Target, the gammaproteobacterial protein YjaZ: MKQEVEKWRPFGHPDGDIRDLSFLDAHQAVYVQHHEGKEPLEYRFWVTYSLHCFTKDYEHQTNEEKQSLMYHAPKESRPFCQHRYNLARTHLKRTILALPESNVIHAGYGSYAVIEVDLDGGDKAFYFVAFRAFREKKKLRLHVTSAYPISEKQKGKSVKFFTIAYNLLRNKQLPQPSK

Starting design, a 68-residue minibinder: MTNEEKLKKIILELLYPDLTKEEIEEYSAAFEALIAEYKKTGNEDMAEYLKDMFTDALHEAEDRAEEQ

In silico complex, binder last:
């Protein structure tokens, strides 16, 4: 989608330091599926990340606190979240690049999630990553909508990433709404 | 249908092509009312996920409607 952010400008944090966000810049991901006795299939995705991957609107923050943390993106503004930033910097791109080896679950039509374990500390031991996978004209797209810690694994029916990718390559249609 | 299932359905319906601005507004209002009720169940992680997906779908629907 041309409306998604391709390059994230750094955030000037009120503590005086600059938070680089270029690790969330849009990028290509190429996944190769091997089959015994067959030509490998190559899936080339254009990957984008939502503002929500590093922002959080906490109810306990005052308006003054939120304004000091506000990150302004083209379609919305949300308060910068150091905790989400730290987790995304450490885990998010690796999680996306490892999708073929991950336990991907259905989260809705066209939406999927991966839940990583081994977050250190706290009562939220899992890193939840949700994404949409879709075809836009002749380009495969992967848009990460959520990336944050959770306390319990979200239950869902498993699906292999290459099944998702193959269906998109075959130009299968998104489910139609019931109207 | 559970409230969770209703919320997911609205997100899916926002992804339908050729929605009018009025239809988008109707779906958005329905989502906001249901998510407020859903939050009372205490499942904050699912509520945040649903809001993230809704925001993404809403922005895409608004973009498509503006291109018409």
């Amino acid at each position: 989608m041309k409306q998604e952010v391709e390059k994230w400008r750094p955030f000037g944090h009120p503590d005086g330091d600059i938070r680089d966000l270029s690790f969330l810049d849009a990028h290509q991901a190429v996944y190769v599926q091997h089959h015994e006795g067959k030509e490998p299939l190559e899936y080339r995705f254009w990957v984008t990340y939502s503002l929500h991957c590093f922002t959080k609107d906490y109810e306990h923050q005052t308006n003054e606190e939120k304004q000091s943390l506000m990150y302004h993106a083209p379609k919305e503004s949300r308060p910068f979240c150091q905790h989400r930033y730290n987790l995304a910097r450490t885990h998010l791109k690796r999680t996306i690049l490892a999708l073929p080896e991950s336990n991907v679950i259905h989260a809705g039509y066209g939406s999927y999630a991966v839940i990583e374990v081994d977050l250190d500390g706290g009562d939220k031991a899992f890193y939840f990553v949700a994404f949409r996978a879709f075809r836009e004209k002749k380009k495969l797209r992967l848009h990460v909508t959520s990336a944050y810690p959770i306390s319990e694994k979200q239950k869902g029916k498993s699906v292999k990433f290459f099944t998702i990718a193959y269906n998109l390559l075959r130009n299968k249609q998104l489910p139609q709404p019931s109207k | 249908m559970t409230n969770e299932e209703k919320l997911k359905k609205i997100i899916l319906e926002l992804l339908y092509p050729d929605l009018t601005k009025e239809e988008i507004e109707e779906y958005s209002a329905a989502f906001e009312a249901l998510i407020a009720e859903y939050k009372k169940t205490g499942n904050e992680d699912m509520a945040e996920y649903l809001k993230d997906m809704f925001t993404d779908a809403l922005h895409e629907a608004e973009d498509r409607a503006e291109e018409q």

The binder meets the site mainly through its third helix. This helix lies across target strands bearing Ala107, Phe128, Ala130 and Tyr148, with charged target residues such as Lys56, Lys75 and Arg132 nearby. All structures and binding changes here are computed, not measured. Each mutant of the binder is compared with the parent sequence, the best design so far.

What does p.Lys39Pro + p.Asp45Leu do?

Result: Predicted binding is essentially unchanged, so the parent sequence stays. Position 39, in helix 2, has no steady target contact either way. In helix 3, Leu45 gives up the aspartate's hydrogen bond to the backbone of target Ser151, keeps target Ile150 and reaches target Tyr148 and Gln154. The exchange may roughly balance.

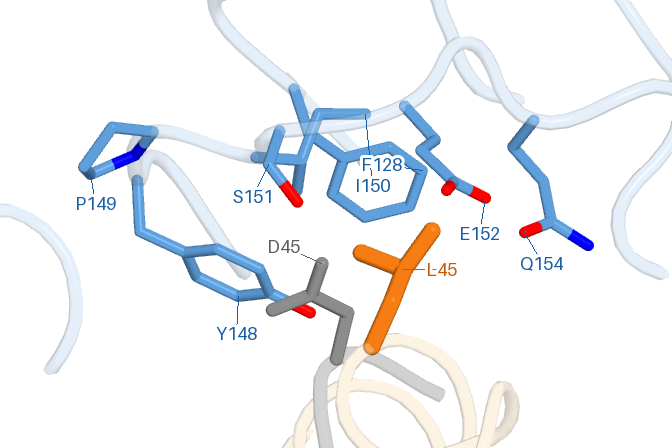
p.Asp45Leu near target Tyr148, Ile150, Ser151 and Gln154, with the old side chain gray, the new one orange and target residues blue. Throughout, dashed lines are the polar contacts of just the one model drawn; the description keeps to bonds found in a majority of the models.

How does p.Tyr27Phe + p.Asp56Leu fare?

Result: Predicted affinity decreases, and the mutant cannot be placed reliably on the target. Tyr27, in helix 2, has no steady contact. Asp56, though close to the like charge of target Glu4, forms a salt bridge with target Arg132 and a hydrogen bond with target His143. Leucine can make neither, a plausible cause.

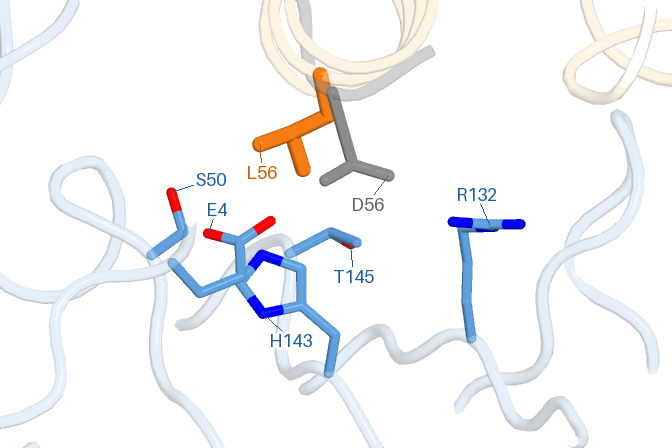
p.Asp56Leu with target Glu4, Arg132, His143 and Thr145.

What happens with p.Glu13Tyr + p.Leu15Phe?

Result: There is a predicted loss, with an uncertain binding position. Neither helix 1 residue holds a steady target contact in the parent sequence, so the contacts do not explain it.

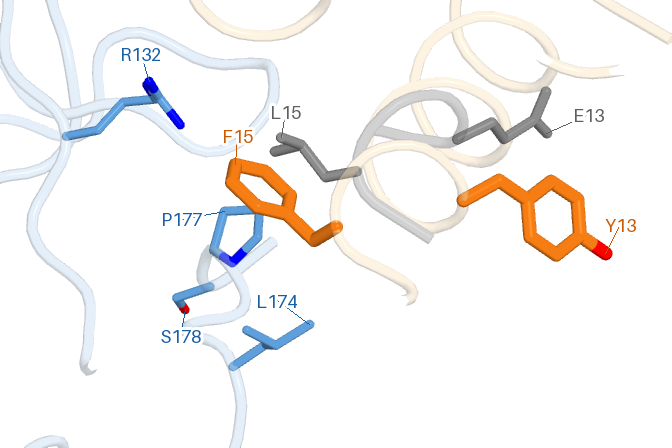
p.Glu13Tyr and p.Leu15Phe with target Arg132, Leu174, Pro177 and Ser178.

What is the effect of p.Asp52Pro + p.Glu60Asp?

Result: Predicted binding is greatly reduced, and no dependable complex emerges. Asp52 hydrogen-bonds to target His52 and Ser146; proline cannot, and it tends to disrupt helices. Shortening Glu60 may also strain its salt bridge with target Arg132, so the blame cannot be assigned.

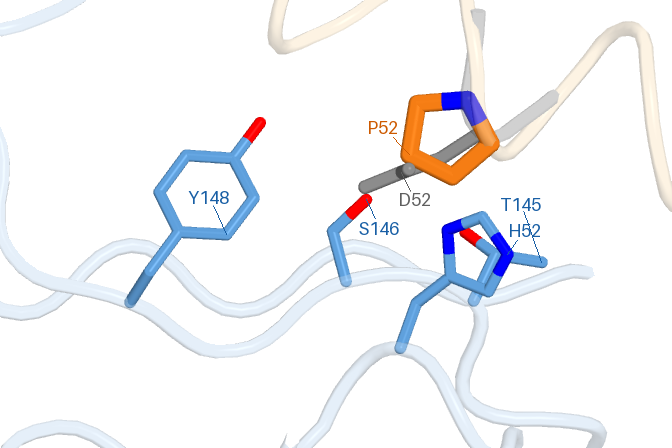
p.Asp52Pro, laid onto the parent's pose, with target His52, Thr145, Ser146 and Tyr148.

What follows from p.Tyr49Glu + p.Asp63Ser?

Result: The predicted loss is large, with no trustworthy docking. The Tyr49 ring rests against target Ala107, Phe128 and Ala130, a nonpolar patch that probably suits a carboxylate poorly. Serine at 63 also removes the charge that pairs with target Lys75.

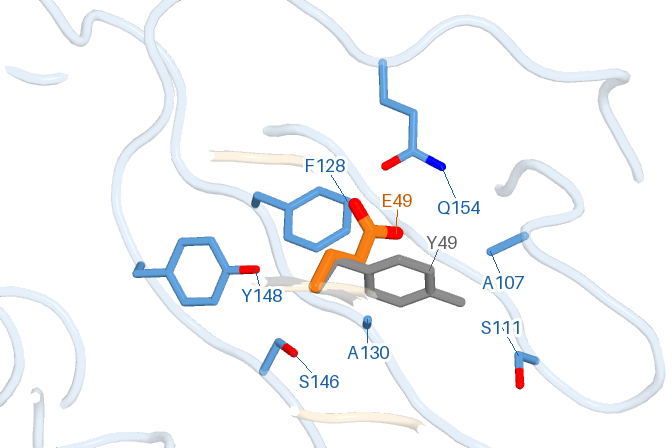
p.Tyr49Glu, laid onto the parent's pose, with target Ala107, Phe128, Ala130 and Tyr148.

How does p.Met53Ser + p.His59Glu compare?

Result: Predicted affinity decreases sharply, leaving the binder's placement unclear. Met53 lies against target Ser111 and Thr145, where a small serine could leave a gap. His59 sits against target Lys75 and Glu76, and the latter could repel a glutamate.

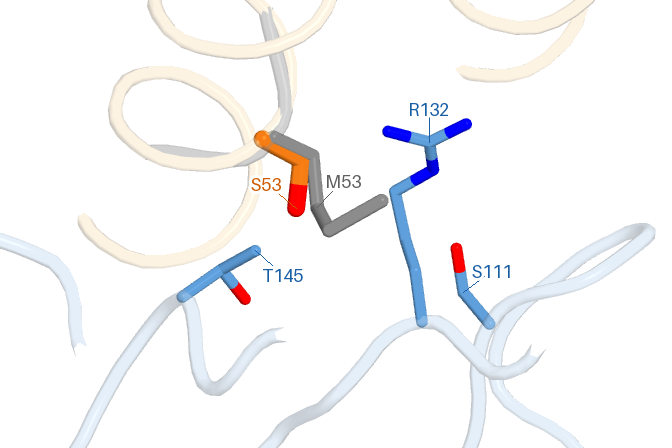
p.Met53Ser, laid onto the parent's pose, with target Ser111, Arg132 and Thr145.

What does p.Lys9Glu + p.Asp63Arg change?

Result: A large loss is predicted, and the model settles on no reliable arrangement. Lys9, in helix 1, has no steady target partner. Arg63 puts a positive charge where aspartate pairs with target Lys75, perhaps turning attraction into repulsion.

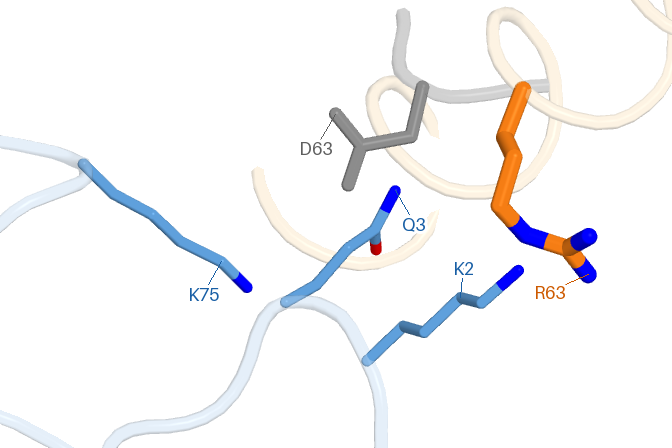
p.Asp63Arg with target Lys2, Gln3 and Lys75.

What about p.Lys8Arg?

Result: Predicted binding is reduced, and the complex becomes uncertain. The mutation keeps the charge, and Lys8, in helix 1, has no steady target contact in this parent sequence. The contacts offer no explanation.

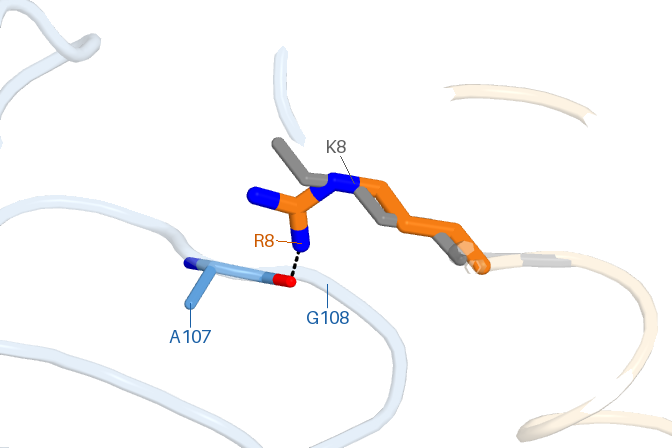
p.Lys8Arg with target Ala107 and Gly108.

What happens with p.Leu50Ile + p.Glu60Val?

Result: The predicted gain is large, and this mutant becomes the parent sequence. In helix 3, Ile50 meets target Tyr109, whereas leucine has no steady contact. Binder Ile11 and Tyr49 now reach that ring too, and Tyr49 adds a hydrogen bond to the backbone of target Gly108. Val60 loses the salt bridge with target Arg132 and only grazes the target. Closer nonpolar packing around target Tyr109 may outweigh that loss, but neither mutation is tested alone.

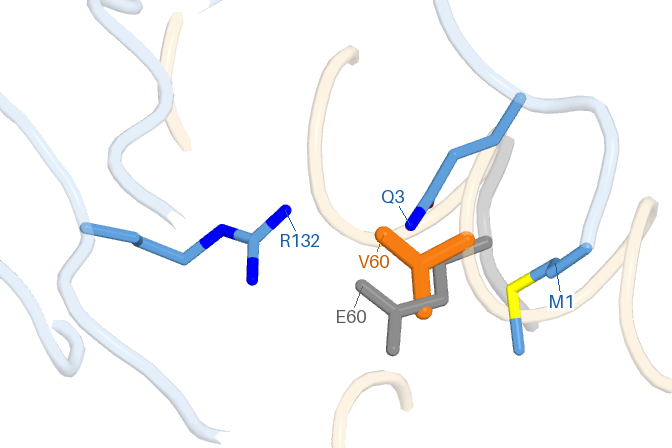
p.Glu60Val with target Met1, Gln3 and Arg132.

How does p.Leu15Tyr + p.His59Lys fare?

Result: Predicted affinity falls steeply, without a credible bound position. Leu15 just brushes target Tyr109, and a bulkier residue may fit badly. Lys59 replaces the histidine beside target Lys75 and Glu76. Since mutants with either charge here lose in prediction, the histidine's shape may matter, although each carries another mutation.

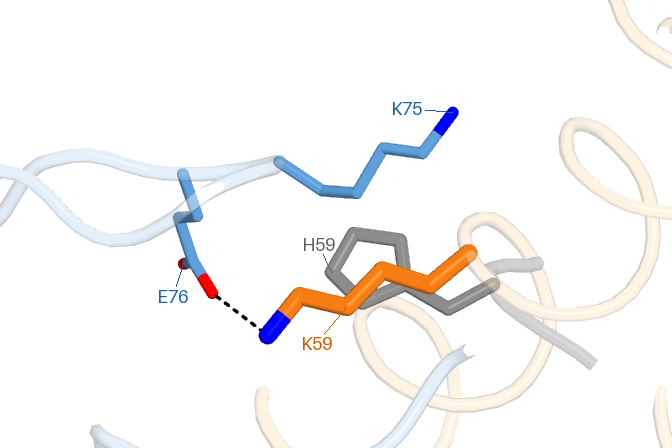
p.His59Lys with target Lys75 and Glu76.

What is the effect of p.Ile11Val + p.Tyr49Phe?

Result: Predicted binding is reduced, so the parent sequence stays. The shorter Val11 hardly reaches target Tyr109, and binder Leu12 loses that contact, though binder Leu7 gains it. Phe49 keeps the ring contacts but loses the hydroxyl's hydrogen bonds to the backbone of target Ala107 and Gly108. This mutant alone cannot separate the effects.

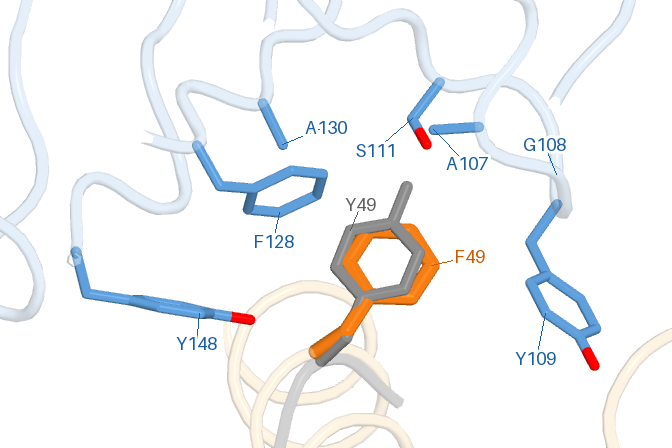
p.Tyr49Phe with target Ala107, Gly108, Tyr109, Phe128 and Ala130.

What does p.Glu13Ala + p.Pro17Gln do?

Result: Predicted affinity increases, and both mutations are carried forward. Ala13 drops the salt bridge that Glu13 makes with target Lys179 in the parent sequence. Position 17, in a loop, has no steady contact before or after. The contacts do not account for the gain.

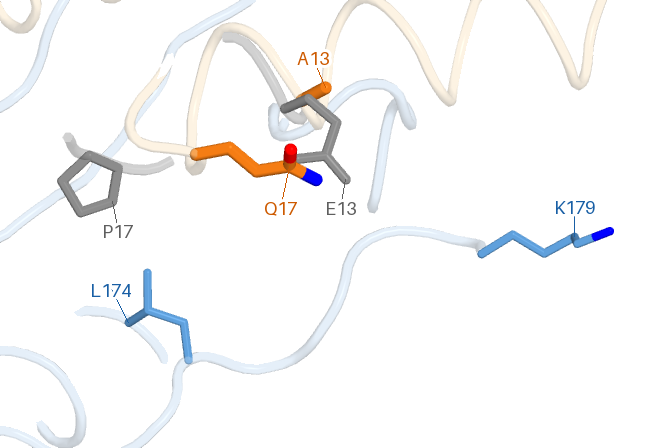
p.Glu13Ala and p.Pro17Gln with target Leu174 and Lys179.

How does p.Tyr49Trp + p.Asp63Leu compare?

Result: Predicted binding is much reduced, with no convincing placement. Tryptophan may be too large for the space that Tyr49 fills among target Ala107, Tyr109, Phe128 and Ala130. Leu63 also cannot form the salt bridge with target Lys75. Either could be responsible.

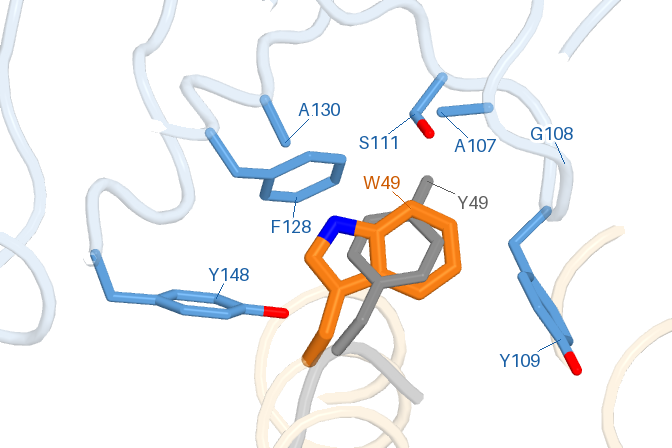
p.Tyr49Trp with target Ala107, Tyr109, Phe128 and Ala130.

What does p.Tyr49Phe do by itself?

Result: Predicted binding is improved, giving a new parent sequence. Phe49 again loses the hydroxyl's hydrogen bonds, but keeps the ring contacts and the backbone hydrogen bond to target Tyr148. Binder Met53 gains contact with target Ser111 and Arg132. The patch seems to need the ring more than the hydroxyl. This points to p.Ile11Val as the cause of the earlier predicted loss, although the parent sequence has since changed.

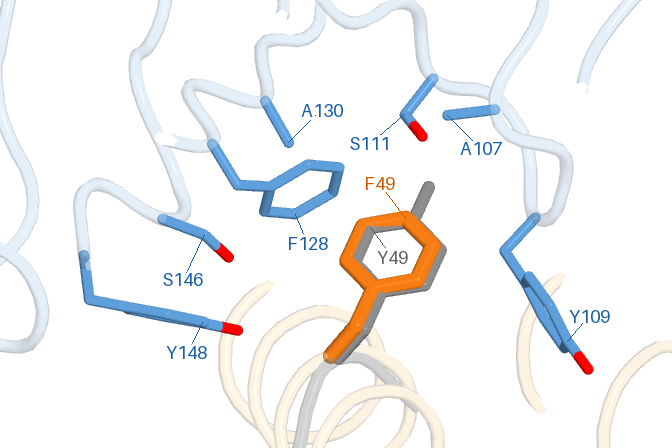
p.Tyr49Phe with target Ala107, Tyr109, Ser111, Phe128, Ala130 and Tyr148.

What follows from p.Met46Trp?

Result: Predicted affinity stays about level, and the mutation is not kept. Met46, in helix 3, touches target Gln154; tryptophan also reaches target Ala107, Tyr109 and Phe128. However, binder Asp45 loses a hydrogen bond to target Ser151, which may offset the added packing.

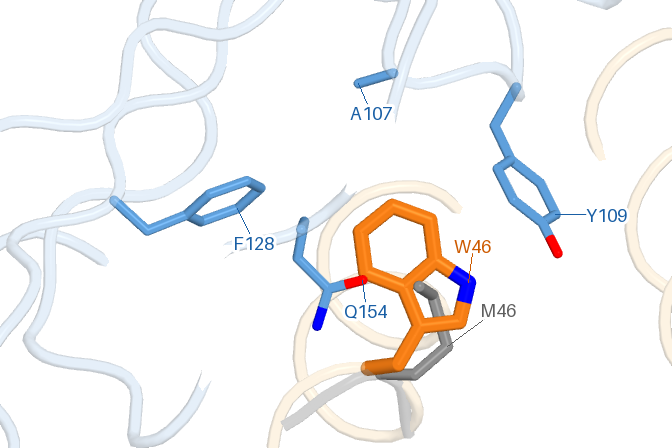
p.Met46Trp with target Ala107, Tyr109, Phe128 and Gln154.

The best design overall carries p.Glu13Ala + p.Pro17Gln + p.Tyr49Phe + p.Leu50Ile + p.Glu60Val. Its interface is confidently modelled, and its predicted binding is far better than the starting design's.

Final sequence: MTNEEKLKKIILALLYQDLTKEEIEEYSAAFEALIAEYKKTGNEDMAEFIKDMFTDALHVAEDRAEEQ

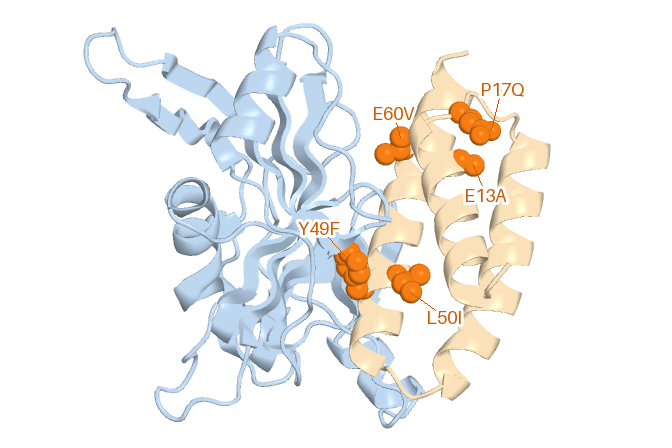
The final complex, with the target pale blue, the binder pale orange and side chains that differ from the start as orange spheres.

Against YjaZ, the predictions favor a nonpolar center on helix 3, supported by helix 1. Binder position 49 does best with phenylalanine, set against target Ala107, Tyr109, Phe128 and Ala130. Binder Ile11, Leu12, Ile50 and Met53 gather around target Tyr109, and seem best kept nonpolar and full-sized.

Around this center, the favored design retains acidic side chains: Glu48 for target Lys56, Arg78 and Arg84; Asp52 for target His52 and Ser146; Asp56 for target Arg132 and His143; and Asp63 for target Lys75. It also keeps His59 beside target Lys75 and Glu76. The salt bridges from binder positions 13 and 60 appear dispensable.

The predictions disfavor arginine at binder position 8 and, less certainly because the evidence comes from paired mutations, glutamate or tryptophan at 49, proline at 52, smaller residues at 11 or 53, aromatics at 15, glutamate or lysine at 59, and removal of the acids at 56 or 63. Extra nonpolar bulk at 45 or 46 brings no predicted gain.